Side-chain replacements in an antibody Fv directed at a bacterial DNA repair methyltransferase

The site on this bacterial methylated-DNA--protein-cysteine methyltransferase mixes charged helical surfaces with nonpolar side chains and exposed loop backbone. A binder has to cover the nonpolar parts while leaving charges and peptide groups paired or solvated. All structures and binding outcomes described here are computed predictions, not measurements.

Target sequence: MKKRFSYQTKIGNIYITEDKSSIVGINFKKPLTPAEEVETLLMREAFTQIEEYLAGRRKEFRLPLKPKGTYFQEKVWEELQKIPYGHTVSYKEIAQAIGQPKAMRAVGQANNKNNIAICIPCHRVISADGKLSGYAGGVKVKQFLLDLEREVIKKEGIKNAI

Starting Fv: VH: QVQLVQSGAELKKPGSSVKVSCKASGYTFSKMILNWVKQAPGQGLEWIGRILVPFNATHYNQDFKDKATLTVDKSTNTAYMELSSLRSEDTAVYYCARDYNGTFADWGQGTLVTVSS VL: DIQMTQSPSTLSASVGDRVTITCKASENGIIILSWYQQKPGKAPKLLIYGTTKLHTGVPSRFSGSGSGTDFTLTISSLQPDDFATYYCGQSDYLTFTFGQGTKVEVK

Predicted starting complex, target first:
Amino acid sequence: MKKRFSYQTKIGNIYITEDKSSIVGINFKKPLTPAEEVETLLMREAFTQIEEYLAGRRKEFRLPLKPKGTYFQEKVWEELQKIPYGHTVSYKEIAQAIGQPKAMRAVGQANNKNNIAICIPCHRVISADGKLSGYAGGVKVKQFLLDLEREVIKKEGIKNAI
Amino acid sequence: QVQLVQSGAELKKPGSSVKVSCKASGYTFSKMILNWVKQAPGQGLEWIGRILVPFNATHYNQDFKDKATLTVDKSTNTAYMELSSLRSEDTAVYYCARDYNGTFADWGQGTLVTVSS
Amino acid sequence: DIQMTQSPSTLSASVGDRVTITCKASENGIIILSWYQQKPGKAPKLLIYGTTKLHTGVPSRFSGSGSGTDFTLTISSLQPDDFATYYCGQSDYLTFTFGQGTKVEVK
């Protein structure tokens, strides 16, 4: 049976779902799927890493992530994980990366249905005109995450360029 | 140190194409973000586009989206810019530059492309 | 896209002068701004990153300032080596934009 626990963060409540020692969900709304309401050591580690990220101290997550979806959705979420911290790509570029350049709208839908928010960085995908849309936590949360990352790289500058 | 070494000068006829190379060293190529910049004779710097090597994604200046094609070869740590349908106004020095956190700290030496009849 | 308006286009100055160059962004936001120096026949080189921070080896007579949409490069006492063209540059999520450039030349 899946296990789930909620945490309060400065961007709202998150619900972390674990299945067989892997993170299978990080959601801004409580999922309807059944789960045992218990905190695990893995969830505590995931929450610690999310808190470090939200404080601007962490750029990469080191967690066993196992998002579940359609083959297409999983391909999209796999490509999202390659987008560098503090950078963005367009929905068209994701469609091209998965070998389906005409599937921009479907990519947008898959991006919005990301099961593992924050750790799979769907907030790093924007429209070609720079407008924000299609985020599971809403546009305000997406803007906050983008601004957070941009402030971090601005402060770092070229200190670690070599 | 990061070094960007570009291919040599090119003399081309109108209507042809050219592929300028930029070989990178001194940093993990798979983590690089590389930009291309045009400077026509006596003119300022004009951003052409960038390639995010980790994702193999390209961002283009709208003015160059039908002119330039950016690619990489990870096996040789080399970035390429191909200019198509060359015209006299494409005569310029072209630079590659490494983008780190939005800043171009490392520049190639430049490649002069001359387009003449 | 954010446009950068740089002024002046050309500036005549003498050694020892205080030189001020400005860039204005067309929009508010988190602006990652840098300044570059270019001499004839050479690639540009980075002077200042993050609005105010000197790149390694850049003399302390160079300084950067600014906030919001208004940014300034200052040379406190111009030296013979400083006659060059200066560009601001701003990085955005999908684009990068240079200012038009300022040529600093001998008066």

Binder residues carry H: or L: for the heavy or light chain and are numbered sequentially along each. Target residues have no prefix. Each step is compared with the parent sequence, the best design up to that point.

When L:D92Y is introduced into the parent sequence, predicted binding declines sharply. L:Asp92, in CDR-L3, only grazes Arg150, and the variant cannot be placed reliably on the target. So slight a contact explains little, although losing a negative charge near arginine or crowding the loop could contribute.

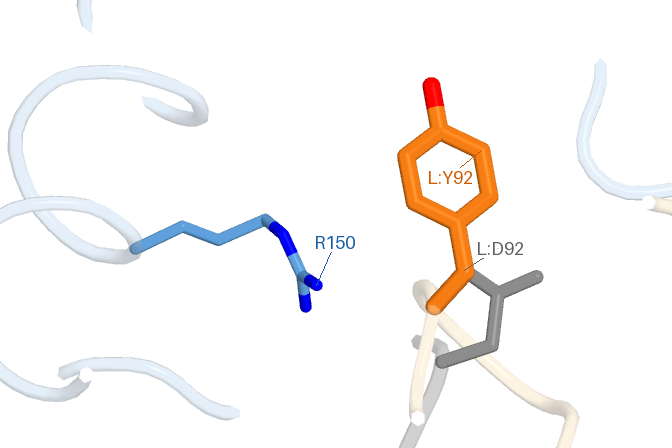
L:D92Y beside Arg150, with the old side chain gray, the new one orange and the target blue. Dashes in these pictures mark polar contacts in a single prediction; the discussion ignores those that don't recur across predictions.

With H:T58D and L:Y49D, the binder is predicted to hold the target far less firmly. H:Thr58 in CDR-H2 lies at the edge of Glu93, while framework residue L:Tyr49 rests on Gly157 and Ile158. No dependable complex emerges. Charge repulsion at the first position or lost aromatic cover at the second could be responsible.

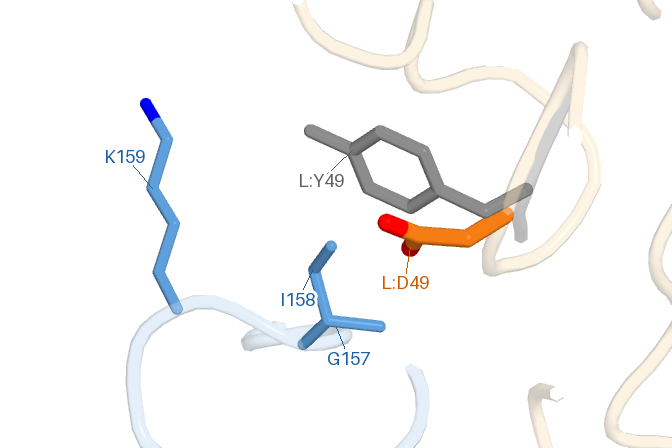
L:Y49D with Gly157, Ile158 and Lys159.

The next step, L:I30V, greatly worsens predicted binding. L:Ile30 in CDR-L1 lies against helical residues Asp147, Arg150 and Glu151, and its backbone hydrogen-bonds to Arg150. Valine is only one carbon smaller, yet the variant's placement becomes uncertain. Isoleucine's reach may be needed to meet the aliphatic stems of these charged residues.

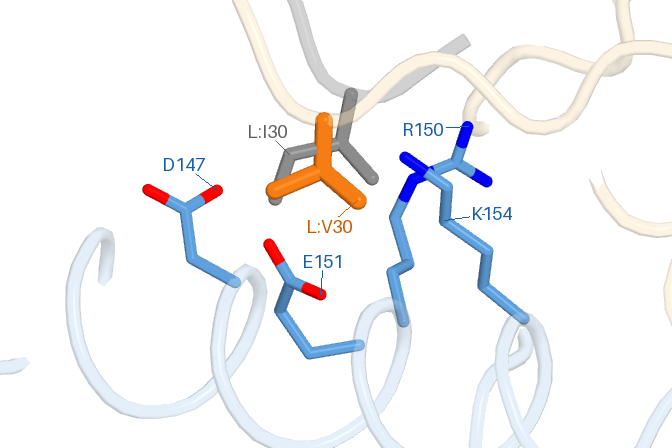
L:I30V with Asp147, Arg150, Glu151 and Lys154.

The L:Y93F variant is predicted to be much the weaker binder. L:Tyr93 in CDR-L3 sits against Thr88, Ile126, Leu146 and Arg150, and bonds to Thr88 through its own backbone. Phenylalanine retains both ring and backbone but yields no trustworthy model. This implicates the hydroxyl, although the starting contacts show no partner for it.

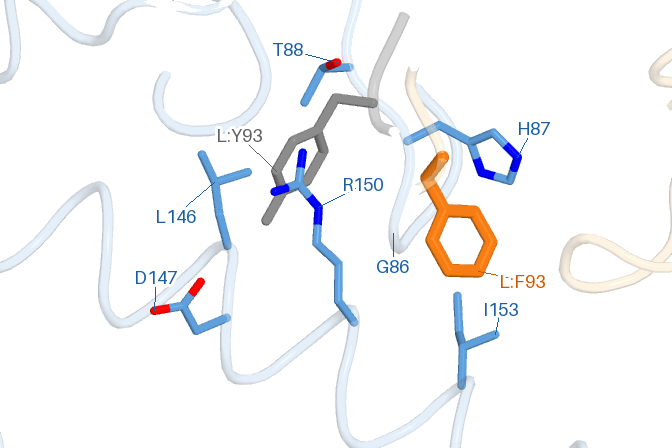
L:Y93F with nearby target residues, including Thr88, Leu146, Asp147 and Arg150.

When L:I32T is introduced, computed binding falls steeply. L:Ile32 in CDR-L1 nestles against Arg150, Ile153 and Lys154, whereas the threonine variant finds no well-defined position. A smaller, polar side chain probably suits this patch of isoleucine and long hydrocarbon stems poorly.

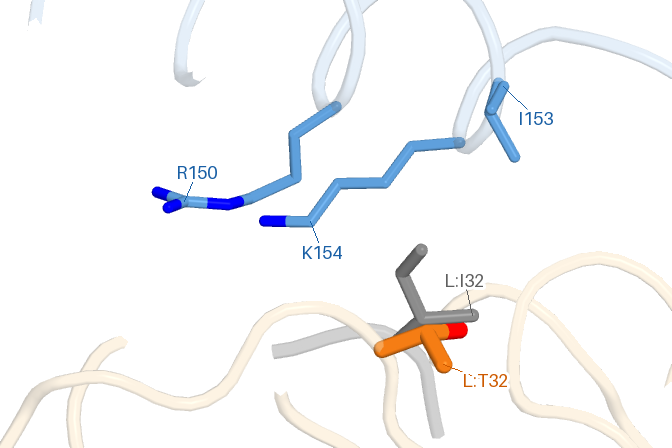
L:I32T with Arg150, Ile153 and Lys154.

With H:P54S and H:A105L, the binder is expected to hold the target more firmly, and both replacements enter the parent sequence. In CDR-H2, proline's packing on Pro84 gives way to serine's faint contact with Lys82 and Pro84. In CDR-H3, leucine meets Ile158 as alanine did, but offers more nonpolar surface. The H:Thr58 backbone gains a hydrogen bond to Glu93, while H:Arg98 and H:Asn101 lose packing on Ala161 and Gly157, respectively. The gain cannot be assigned to either replacement alone.

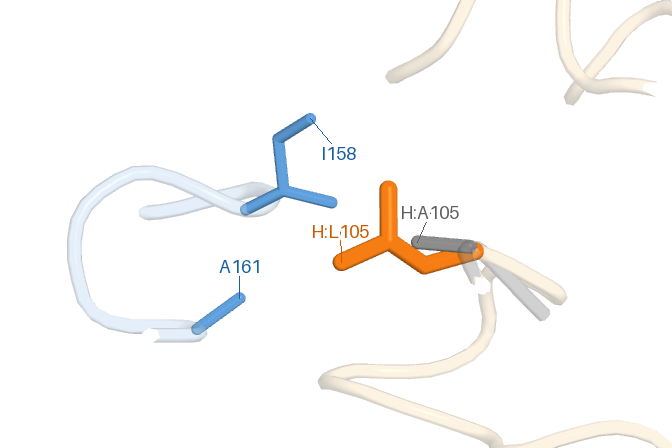
H:A105L with Ile158 and Ala161.

Combining H:T58S with L:I30V makes predicted binding much worse. In the parent sequence, the H:Thr58 backbone bonds to Glu93 and L:Ile30 lies along Asp147, Arg150 and Glu151. The variant has no reliable arrangement on the target. Since L:I30V alone behaved this way earlier, the result says little about the serine.

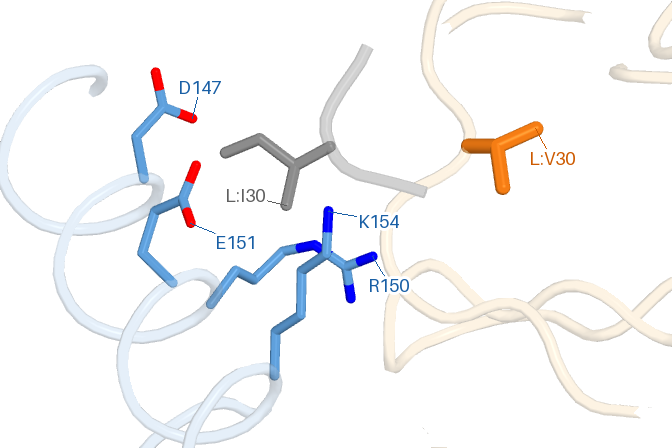
L:I30V, overlaid on the earlier design's pose, with Asp147, Arg150, Glu151 and Lys154.

The variant carrying H:R98E and H:Y100E, both in CDR-H3, is a far weaker binder by prediction. H:Arg98 hydrogen-bonds to the Ala161 backbone, whereas glutamate makes no lasting contact. H:Glu100 keeps the tyrosine's contact with Ile158 and bond to the Asn160 backbone, and adds packing and a bond at Lys159, but no longer covers Asn160 and Ala161. H:Asn101 regains Gly157, while H:Phe55 leaves Glu79 and H:Leu105 leaves Ile158. The new polar contact apparently cannot offset these losses.

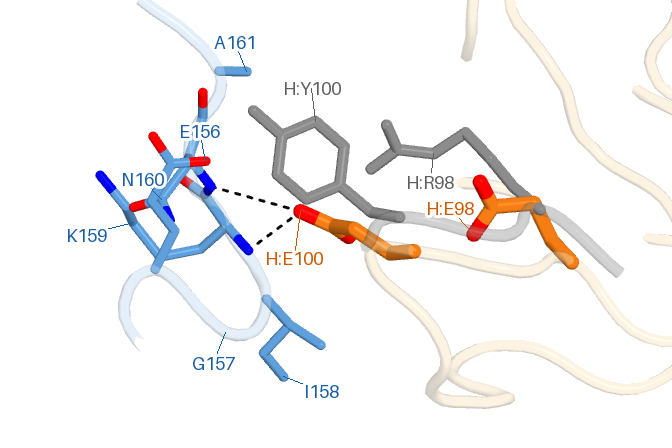
H:R98E and H:Y100E with the target segment from Glu156 to Ala161.

When L:I32A is introduced, predicted binding drops markedly, and the complex is too uncertain to interpret. Alanine removes most of the side chain that met Arg150, Ile153 and Lys154. Together with the threonine result, this suggests that the position needs nonpolar bulk, since a small nonpolar group does not suffice.

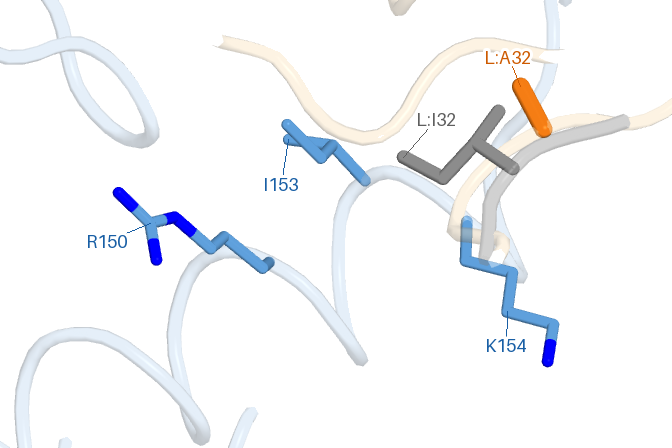
L:I32A with Arg150, Ile153 and Lys154.

With H:R98N, the modelled binder holds the target less firmly. The hydrogen bond to the Ala161 backbone disappears and nothing stable replaces it. Asparagine can donate hydrogen bonds but, like glutamate, probably lacks arginine's reach.

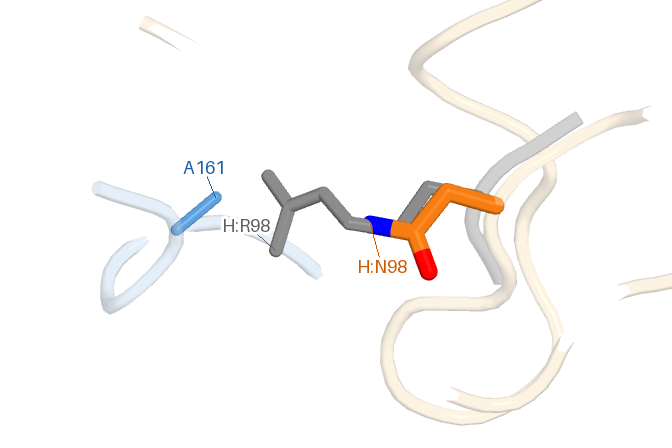
H:R98N with Ala161.

The following step is H:L52Q, and predicted binding worsens. H:Leu52 in CDR-H2 packs against the rings of Pro84 and His87, while glutamine merely brushes these residues, Thr88 and Val89. L:Tyr93 gains contact with Gly86 but loses a hydrogen bond to Asp147, and H:His59 loses its bond to the Thr88 backbone. A flexible amide seems a poorer match for these rings than a branched hydrocarbon.

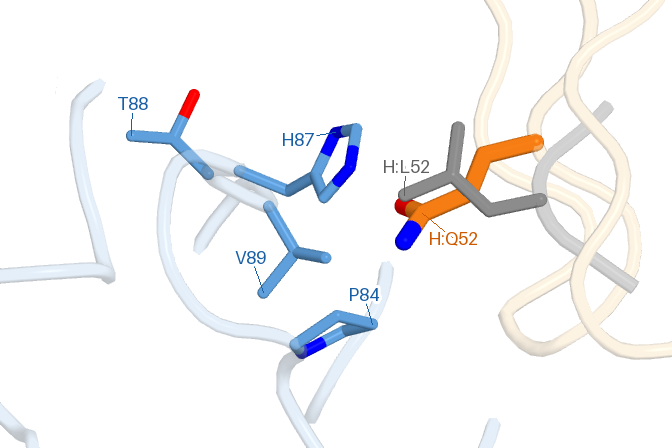
H:L52Q with Pro84, His87, Thr88 and Val89.

The L:I30V variant, now built alone from the current parent sequence, is again computed to be much the weaker binder. Shortening the side chain that meets Asp147, Arg150 and Glu151 leaves no credible complex, so this sensitivity persists despite the heavy-chain changes.

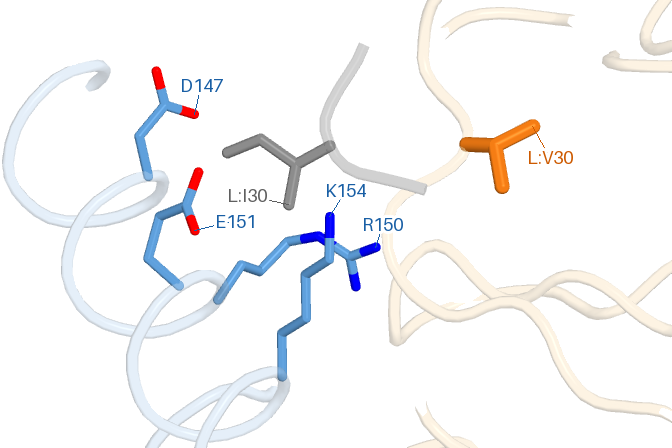
L:I30V with Asp147, Arg150, Glu151 and Lys154, superimposed on the earlier design's pose.

When H:T58S is introduced alone, predicted binding improves, and the replacement is kept. Serine gives up the backbone bond to Glu93 and only skims Glu93 and Gln96. However, H:Arg50 now forms a salt bridge with Glu93 and a hydrogen bond to the Thr88 backbone, and H:His59 moves from that backbone onto Ala128. The contact of H:Phe55 with Glu79 and the bond from L:Tyr93 to Asp147 are lost. Removing a methyl group may let CDR-H2 settle so that its neighbors pair better. The earlier decline with L:I30V thus appears to belong to the valine.

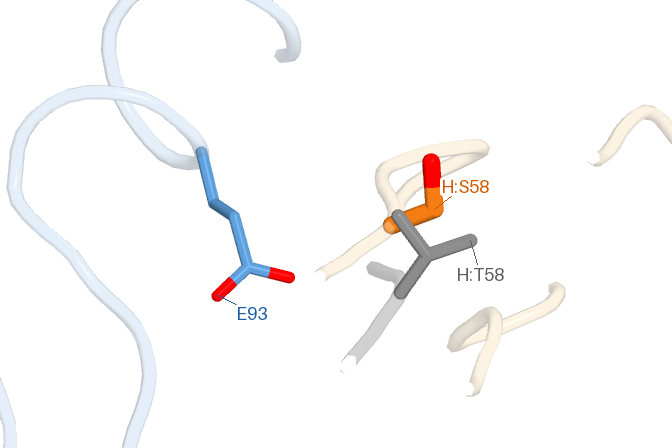
H:T58S with Glu93.

With H:S54V, the binder is predicted to hold the target more firmly, and the variant becomes the parent sequence. Serine has no persistent contact at this stage, whereas valine packs against Lys82, plausibly along its hydrocarbon stem. H:Phe55 recovers Glu79, and the H:Ser58 backbone bonds to Gln96. These gains seem to outweigh the approach of L:Lys53 to the similarly charged Lys159.

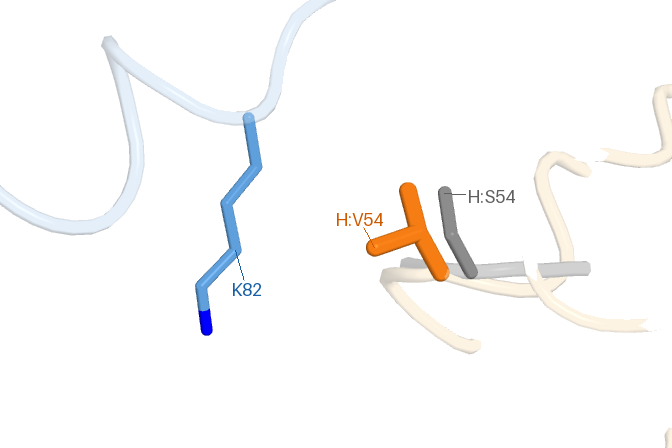
H:S54V with Lys82.

The subsequent replacement, H:N101Y, weakens computed binding. H:Asn101 in CDR-H3 touches Ile153 and hydrogen-bonds to Glu156 and the Gly157 backbone. Tyrosine keeps Ile153 and reaches His87 but forms neither bond. L:Ile31 and L:Ile32 also lose their hold on Lys154, although L:Lys53 moves away from Lys159. The end of this helix appears to favor a compact amide over additional aromatic surface.

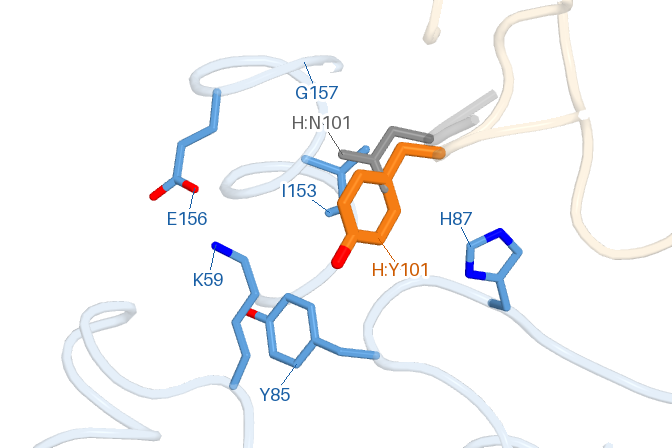
H:N101Y with target residues including His87, Ile153, Glu156 and Gly157.

The L:T51V variant is predicted to be neither appreciably stronger nor weaker, and the parent sequence is retained. Threonine and valine are similar in shape, and both make only marginal contact with Lys154 from CDR-L2, so exchanging hydroxyl for methyl probably matters little here.

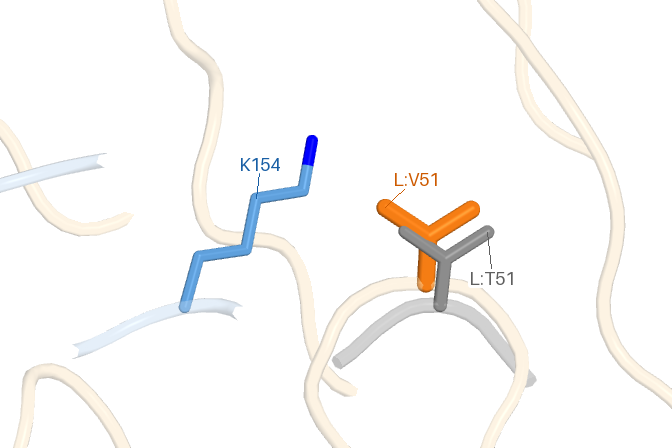
L:T51V with Lys154.

The best design overall carries H:P54V, reached by way of serine, together with H:T58S and H:A105L. Its light chain is unchanged. It is predicted to bind far better than the starting Fv, through a confidently modelled interface.

Final Fv: VH: QVQLVQSGAELKKPGSSVKVSCKASGYTFSKMILNWVKQAPGQGLEWIGRILVVFNASHYNQDFKDKATLTVDKSTNTAYMELSSLRSEDTAVYYCARDYNGTFLDWGQGTLVTVSS VL: DIQMTQSPSTLSASVGDRVTITCKASENGIIILSWYQQKPGKAPKLLIYGTTKLHTGVPSRFSGSGSGTDFTLTISSLQPDDFATYYCGQSDYLTFTFGQGTKVEVK

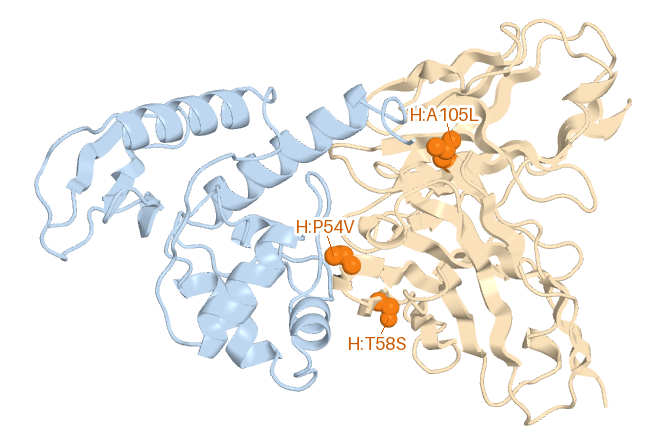
The final complex, with the target pale blue, the binder pale orange and side chains that differ from the start as orange spheres.

The predictions favor full-sized hydrophobic side chains along the helix bearing Arg150, specifically L:Ile30 and L:Ile32. They also favor L:Tyr93 with its hydroxyl, which in the final model hydrogen-bonds to Gln143. At the target's C-terminal end, they favor a long donor at H:Arg98 and a small amide at H:Asn101, with H:Tyr100, H:Leu105 and L:Tyr49 covering Ile158, although these last three are not tested individually. In CDR-H2, the preferred arrangement has nonpolar H:Leu52 and H:Val54 against Pro84, His87 and Lys82, the untested H:Phe55 against Ile83 and Ile94, and a small H:Ser58 that appears to let H:Arg50 pair with Glu93. The predictions argue against trimming the CDR-L1 isoleucines, putting polar groups at nonpolar contacts, shortening H:Arg98, and substituting tyrosine for L:Asp92 or H:Asn101.